Designing an antibody Fv against a pilus chaperone

The binder covers a patch of strands, loops and a short helical stretch on the fimbria/pilus periplasmic chaperone of Erwinia aphidicola, a surface with both hydrophobic and charged side chains.

Target sequence: MKHALRITLSSAIVAMLAAPLPARAALALQQTRVIFNGDGTSASLLVNNQNSTAPYLAQGWIEDEAGKKVRRPLLVLPPLQRIEPGASSQVKILALPDVNLLRQDRETLFYLNLREIPPRNGRPNTFNIALQNRIKLFYRPAALKAPLGELASPWLSQLTLEKRGDGWRIS

Starting antibody Fv: VH: EVQLQQSGTVLARPGASVKMSCEASGYTYKNDLAHWLKKRPGQGLEWIGTIQFSNGATSYNQRFKGKAKLTAVTSTSTAYMELSSLTNEDSAVYYCTRGADDDDPTWSFAYWGQGTTLTVSS VL: DIQMTQTTSSLSASLGDRVTISCRASQDIYKFLTWYQQKPDGTVKLLIYYYNNLQSGVPSRFSGSGSGTDYSLTISNLEQEDVANYFCQQTLRVPLTFGGGTKLEIK

Modelled complex:
Amino acid sequence: MKHALRITLSSAIVAMLAAPLPARAALALQQTRVIFNGDGTSASLLVNNQNSTAPYLAQGWIEDEAGKKVRRPLLVLPPLQRIEPGASSQVKILALPDVNLLRQDRETLFYLNLREIPPRNGRPNTFNIALQNRIKLFYRPAALKAPLGELASPWLSQLTLEKRGDGWRIS
Amino acid sequence: EVQLQQSGTVLARPGASVKMSCEASGYTYKNDLAHWLKKRPGQGLEWIGTIQFSNGATSYNQRFKGKAKLTAVTSTSTAYMELSSLTNEDSAVYYCTRGADDDDPTWSFAYWGQGTTLTVSS
Amino acid sequence: DIQMTQTTSSLSASLGDRVTISCRASQDIYKFLTWYQQKPDGTVKLLIYYYNNLQSGVPSRFSGSGSGTDYSLTISNLEQEDVANYFCQQTLRVPLTFGGGTKLEIK
């Protein structure tokens, strides 16, 4: 007992350092951020259940920039779904008509949340942790025809070269 | 009780402009969107556009851009629609509508005005 | 644009009958469908929103169903006051679009 407790304290220090890493979320997203293109009706994300033996529920919702839970102008469907062991499923983000009332000259920031809910009679481990992913979700209006990567091209095409003496002038 | 009172019947000549109104009364609700619809005989309803009272933001059906202009006055709870360059195709009944007073309102029209009839004739 | 189609333009039925009015969308509308009643005097009343939710003050003999592209309004136990034009609306994306309506008459 005392011998196991002393080993457990040394192992508990190592185990406490290892235990704060309860490893892998069962539900994994493929992206760290989402761009919703405003010329479309929906965006889809894949969610993979990395647990090979247990099903998990995926709970999804959206927050505005201030962190308030919202159901408009973007909506997660389904808000709750079961994902079988080792399976992948889609989470859809739908644009509701309210997106047309947002400013159309800039992107609008939201947050997509995905919480995993473990099975009630889960496997024998000491902790049941409901992990939550929160990633940035940008609504990009259709009127923004040049993504950031393309913005340099339109800017460069506006430049003019003038011959001046032996050199060139950019304007 | 919530009521939407629209302005009266309009007779107009081609090329003119008309401005119609929709005044809301009995409101204590949080939904600040107003919508405009067009109904011609033998045709389905058409959505013209939507205006948000708090900030003046608008969304228009592409078919009505340049034809319709939506404005709103928050202090009187009145939405306005101006139709310009009138033609015979603009002869219709025009409705204003508003959604339910919910924290999560839909674009389902819980309240309807009585309609404004516009006749364009030479 | 999402097109909304009501193929039946008129129906005749008897008092006490059960009738079903159909509405089809040209693409999935994710249950964002609303039903309206327009009485002969021109007044319009919201009946059902988000495919099957009854608006406050609407009699329980009205019900909605459907998914995807296909939706229905059912009126059980028809009453004389149900003589009206019934039309659907998709509320998913602009431009908001409406079915052509189904006029219900009682024999």

All structures and binding outcomes here are computed predictions, not experimental measurements. Binder residues are marked HC or LC for the heavy or light chain, and unmarked residues are the target's. Numbering runs sequentially along each chain, not by an antibody scheme.

In the starting model, HC Trp107 lies against Pro97, Asp98 and Leu101, while HC Leu33 and HC Ala57 also meet Leu101. LC Tyr30 rests on Leu94, LC Phe32 on Leu75 and Leu96, and LC Val94 on Pro97. Each step is made on the running best, initially this design, and compared with it.

The first step changes HC proline 105 to aspartate in CDR-H3, and is predicted to weaken binding greatly. The proline only grazes Arg72, yet the variant cannot be placed reliably on the target. So light a contact does not explain the loss; the rigid ring may help shape the loop. The proline stays.

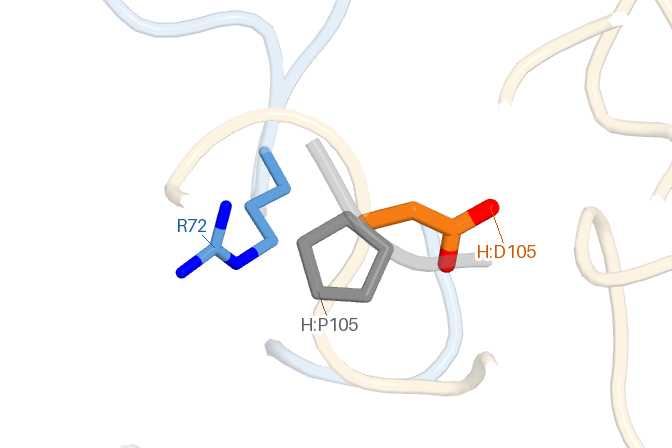
HC proline 105 to aspartate near Arg72, with the old side chain in gray, the new one in orange and target residues in blue. In every panel, a dashed line is a polar contact in that particular model; the description keeps to bonds found in a majority of the models.

Next come HC leucine 33 to isoleucine in CDR-H1 and LC leucine 96 to tyrosine in CDR-L3, and the modelled interface deteriorates sharply. Beforehand, HC Leu33 sits against Leu101 and LC Leu96 just reaches Pro97; afterwards there is no dependable binding arrangement. Altered branching or a bulky ring could disturb the fit, but the two effects cannot be separated. Neither change is kept.

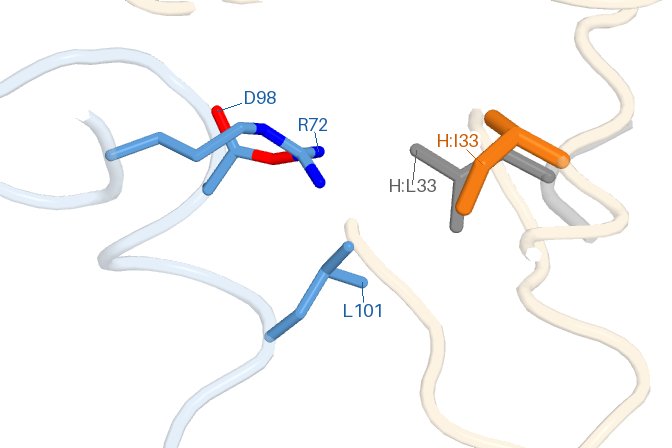
HC leucine 33 to isoleucine, overlaid on the earlier design's pose, with Arg72, Asp98 and Leu101.

Changing LC arginine 93 to proline in CDR-L3 is predicted to improve binding. The arginine lies against Thr41 and hydrogen-bonds to it, whereas the proline hardly reaches it. Elsewhere, LC Tyr30 gains contact with Lys92. The hydrogen bond thus seems dispensable, and a small shift of the light chain may account for the gain. This variant becomes the running best.

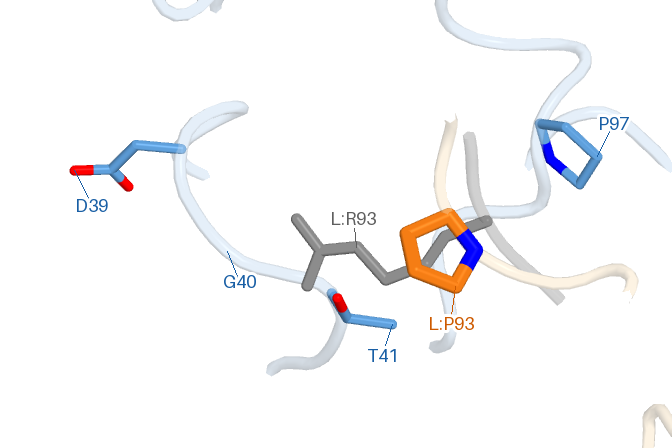
LC arginine 93 to proline, with Asp39, Gly40, Thr41 and Pro97.

With HC glycine 99 to leucine and HC aspartate 101 to asparagine, both in CDR-H3, the design is expected to be a stronger binder. Neither old residue has a steady contact, and the new ones only brush Arg72, but their surroundings rearrange. Arg72 gains a salt bridge with HC Asp32 and trades a backbone hydrogen bond from HC Asp104 for one from HC Asp102. HC Ser59 takes over from HC Trp107 against Leu101, and LC Tyr30 leaves Lys92. The pair probably acts indirectly, helping the heavy chain hold the positive charge of Arg72. Both changes are carried forward.

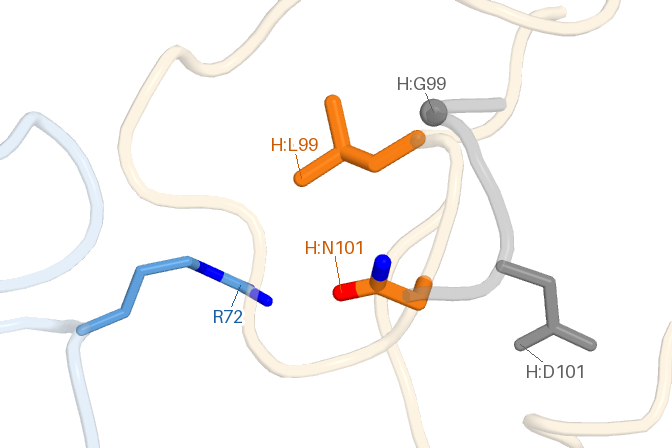
HC glycine 99 to leucine and HC aspartate 101 to asparagine near Arg72, with the old binder overlaid on the new pose.

The following step takes HC proline 105 to glutamine and HC tryptophan 107 to phenylalanine, and is predicted to impair binding severely. In the running best, the proline nestles against Arg71 and Leu75, while the tryptophan covers Pro97 and Asp98 and hydrogen-bonds to the latter. The variant has no trustworthy placement and is dropped. Phenylalanine lacks the indole's hydrogen-bond donor and glutamine frees the backbone, so either could be responsible.

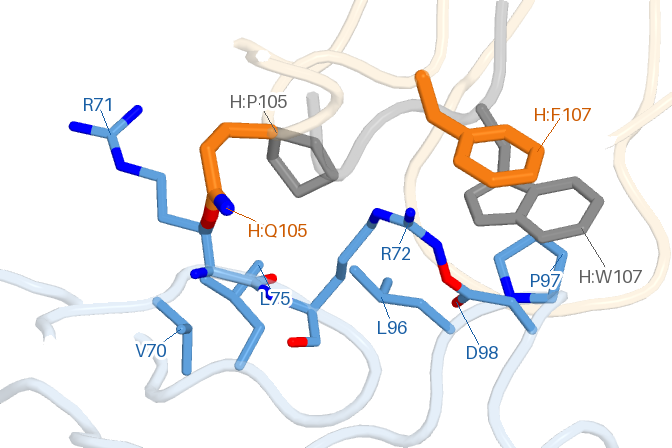
HC proline 105 to glutamine and HC tryptophan 107 to phenylalanine, with Arg71, Leu75, Pro97 and Asp98 among the residues drawn.

Changing HC aspartate 32 to serine in CDR-H1 and HC alanine 57 to tyrosine in CDR-H2 is expected to give a much weaker binder. The neutral serine loses the salt bridge to Arg72 and finds no steady partner. The tyrosine lies against Arg103, where the alanine met Leu101, and LC Leu92 comes away from Leu94. Lost charge pairing and lost hydrophobic contact may both contribute, and the running best stands.

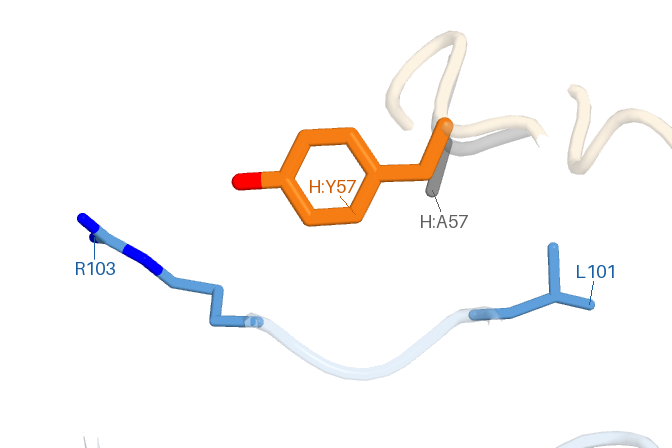
HC alanine 57 to tyrosine, with Leu101 and Arg103.

When HC aspartate 32 to glycine is paired with HC tryptophan 107 to asparagine, the modelled interface deteriorates badly. The changes remove the carboxylate that pairs with Arg72 and the broad ring over Pro97 and Asp98, and no convincing complex emerges. The smaller residues presumably cannot fill those roles, though the share of each is unknown. Both are discarded.

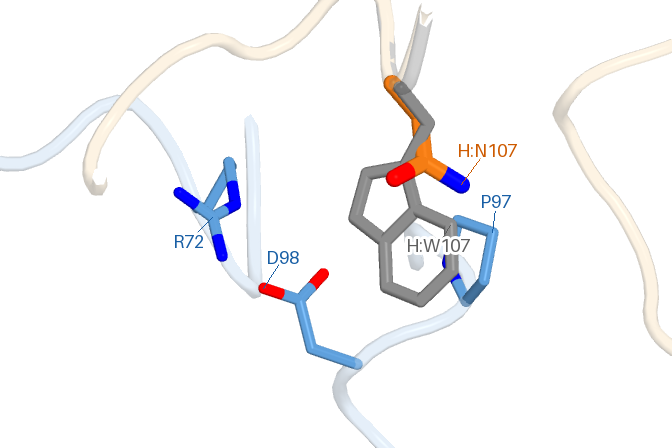
HC tryptophan 107 to asparagine, overlaid on the earlier design's pose, with Arg72, Pro97 and Asp98.

Returning LC proline 93 to arginine is predicted to leave binding about the same. By now the proline has no steady contact, and the arginine only skims Thr41 and Pro97 without regaining its hydrogen bond. The earlier advantage of proline apparently depends on the rest of the interface. The running best retains it.

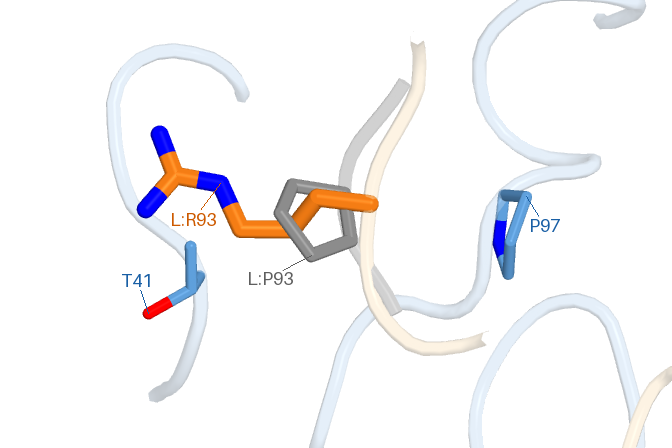
LC proline 93 to arginine, with Thr41 and Pro97.

Together, HC aspartate 102 to serine and LC leucine 92 to valine are predicted to weaken binding. Locally little differs: the serine keeps the backbone hydrogen bond to Arg72, and the valine still meets Leu94. However, the salt bridge from HC Asp32 to Arg72 goes, HC Ser59 leaves Leu101 and HC Asp103 leaves Val70, although LC Tyr30 gains Leu94. Less negative charge in CDR-H3 or a shorter side chain in CDR-L3 may shift the binder's seating. The pair is not kept.

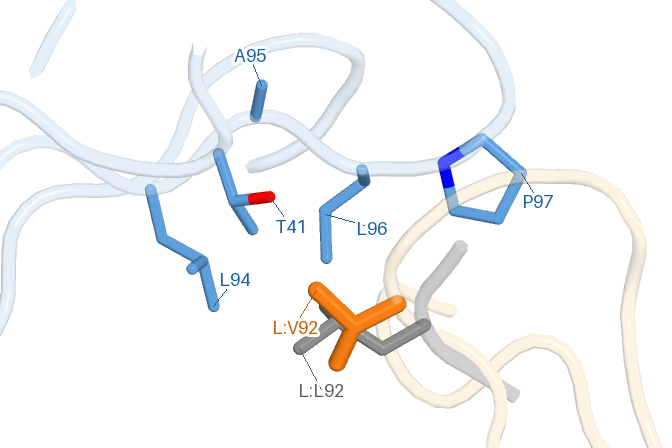
LC leucine 92 to valine, with Thr41, Leu94, Ala95, Leu96 and Pro97.

A single change in CDR-H3, HC aspartate 104 to threonine, is expected to make a weaker binder. The aspartate scarcely contacts Arg72, while the threonine forms a backbone hydrogen bond to it. HC Trp107 also gains Leu101, and LC Tyr30 gains Leu94. In exchange, Arg72 loses its bonds to HC Asp32 and HC Asp102, and HC Ser59 loses Leu101. The new hydrogen bond seems to come at the cost of a better arrangement, so the aspartate remains.

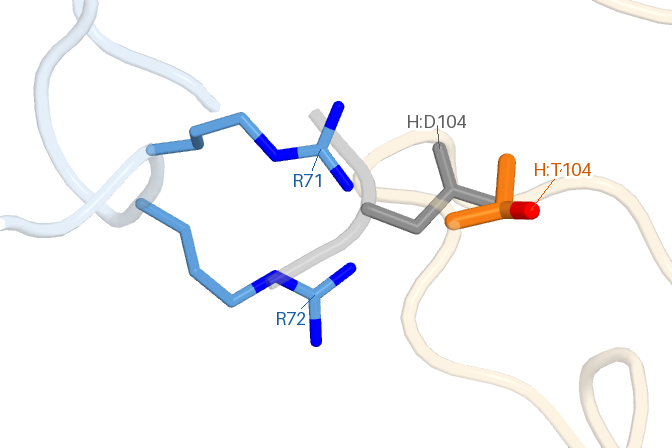
HC aspartate 104 to threonine, with Arg71 and Arg72.

In CDR-H2, HC serine 59 to arginine is predicted to impair binding drastically. The serine fits against Leu101, and with arginine the binder's position becomes uncertain. A long, charged side chain probably suits this close hydrophobic contact poorly. The running best keeps serine.

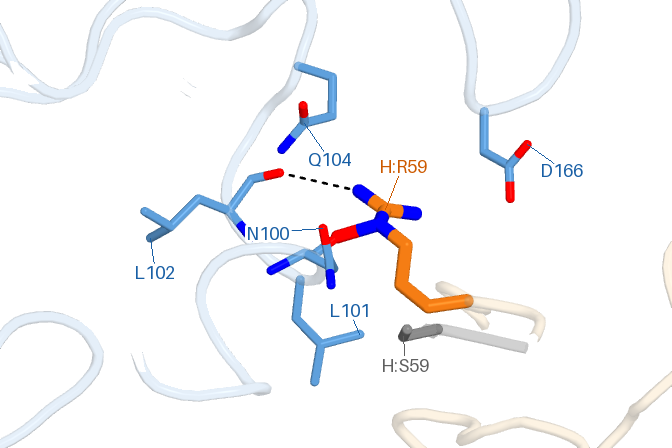
HC serine 59 to arginine, with Asn100, Leu101, Leu102, Gln104 and Asp166.

The next step combines HC aspartate 104 to alanine with LC threonine 91 to alanine, and the modelled interface deteriorates. At LC position 91, both residues merely brush Pro97. HC Ala104 behaves like the threonine before it, making a backbone hydrogen bond to Arg72 while HC Asp32 and HC Asp102 lose their bonds to that residue. HC Trp107 replaces HC Ser59 against Leu101, and LC Tyr30 gains Lys92 and Leu94. The recurring pattern suggests that HC Asp104 helps organize the site around Arg72, though the light-chain change may also matter. Neither is retained.

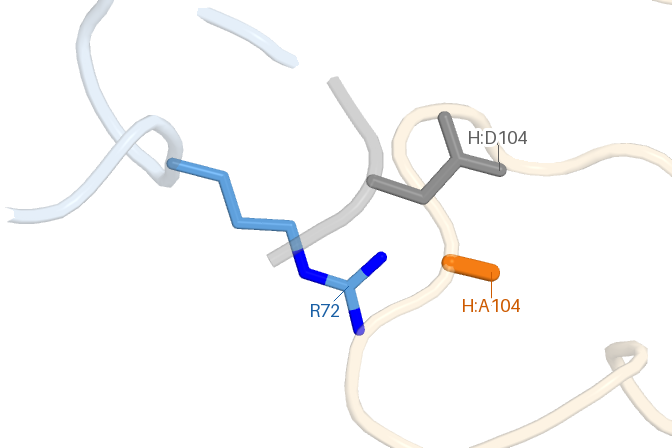
HC aspartate 104 to alanine, with Arg72.

A variant carrying HC asparagine 101 to serine and HC tryptophan 107 to lysine is expected to be a far weaker binder. It finds no reliable placement and is set aside. The asparagine only grazes Arg72, so losing the tryptophan's hold on Pro97 and Asp98 is the likelier cause, although this step does not isolate it.

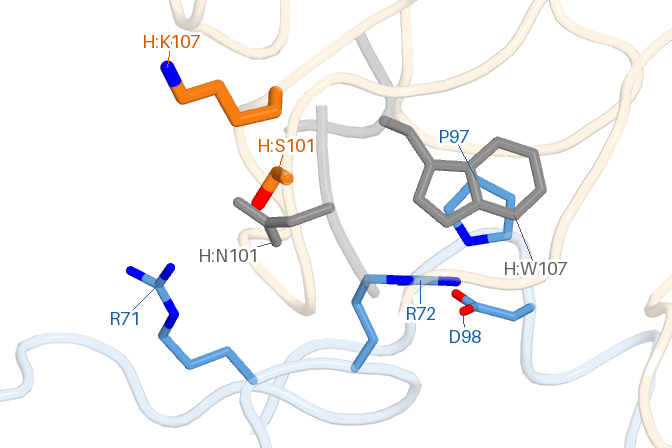
HC asparagine 101 to serine and HC tryptophan 107 to lysine, overlaid on the earlier design's pose, with Arg71, Arg72, Pro97 and Asp98.

Changing LC tyrosine 30 to isoleucine in CDR-L1 and LC threonine 91 to isoleucine in CDR-L3 is predicted to strengthen binding. The tyrosine has no steady contact in the running best, whereas LC Ile30 settles on Leu94. LC Ile91 presses against Pro97, which the threonine only skimmed, and LC Leu92 adds contact with Leu96. Together the aliphatic side chains appear to match this hydrophobic stretch better, and both are kept.

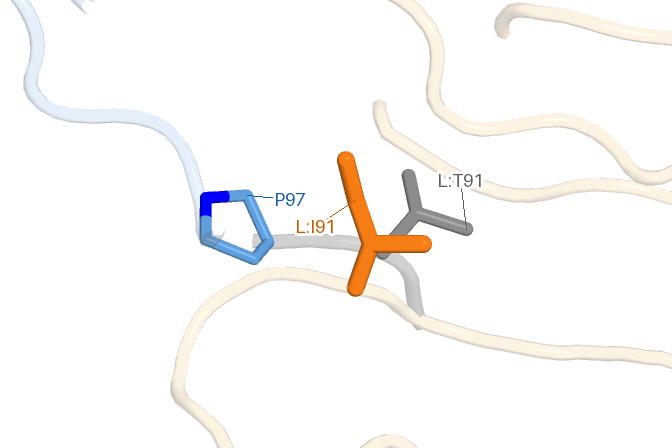
LC threonine 91 to isoleucine, with Pro97.

That design is the overall best, with a confidently modelled interface, and is expected to be a much stronger binder than the start. It carries HC Leu99, HC Asn101, LC Ile30, LC Ile91 and LC Pro93.

Final design: VH: EVQLQQSGTVLARPGASVKMSCEASGYTYKNDLAHWLKKRPGQGLEWIGTIQFSNGATSYNQRFKGKAKLTAVTSTSTAYMELSSLTNEDSAVYYCTRLANDDDPTWSFAYWGQGTTLTVSS VL: DIQMTQTTSSLSASLGDRVTISCRASQDIIKFLTWYQQKPDGTVKLLIYYYNNLQSGVPSRFSGSGSGTDYSLTISNLEQEDVANYFCQQILPVPLTFGGGTKLEIK

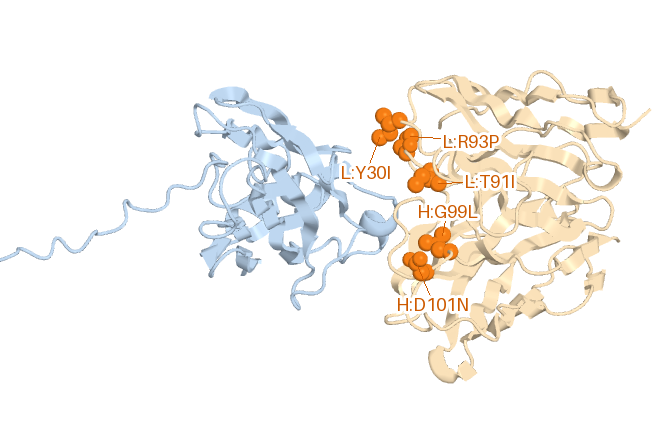
The whole final complex, with the target in pale blue, the binder in pale orange and side chains that differ from the start as orange spheres.

At the target's basic loop, the predictions favor acidic partners. HC Asp103 forms a salt bridge with Arg71, while HC Asp32 and the backbone of HC Asp102 hold Arg72, apparently helped by HC Asp104 and the pair HC Leu99 and HC Asn101. Proline is preferred at HC position 105, against Arg71 and Leu75.

Over Leu94, Leu96 and Pro97, they favor hydrophobic side chains at LC positions 30, 32, 91, 92 and 94. HC Trp107 offers Pro97 and Asp98 a broad ring and a hydrogen-bond donor; every variant lacking it fares far worse, though each has a second change. Leu101 is met by HC Leu33 and the small HC Ala57 and HC Ser59. The predictions argue against adding bulk around Leu101, replacing HC Pro105 or HC Trp107, and giving up the aspartates at HC positions 32, 102 and 104, even when new contacts appear in return.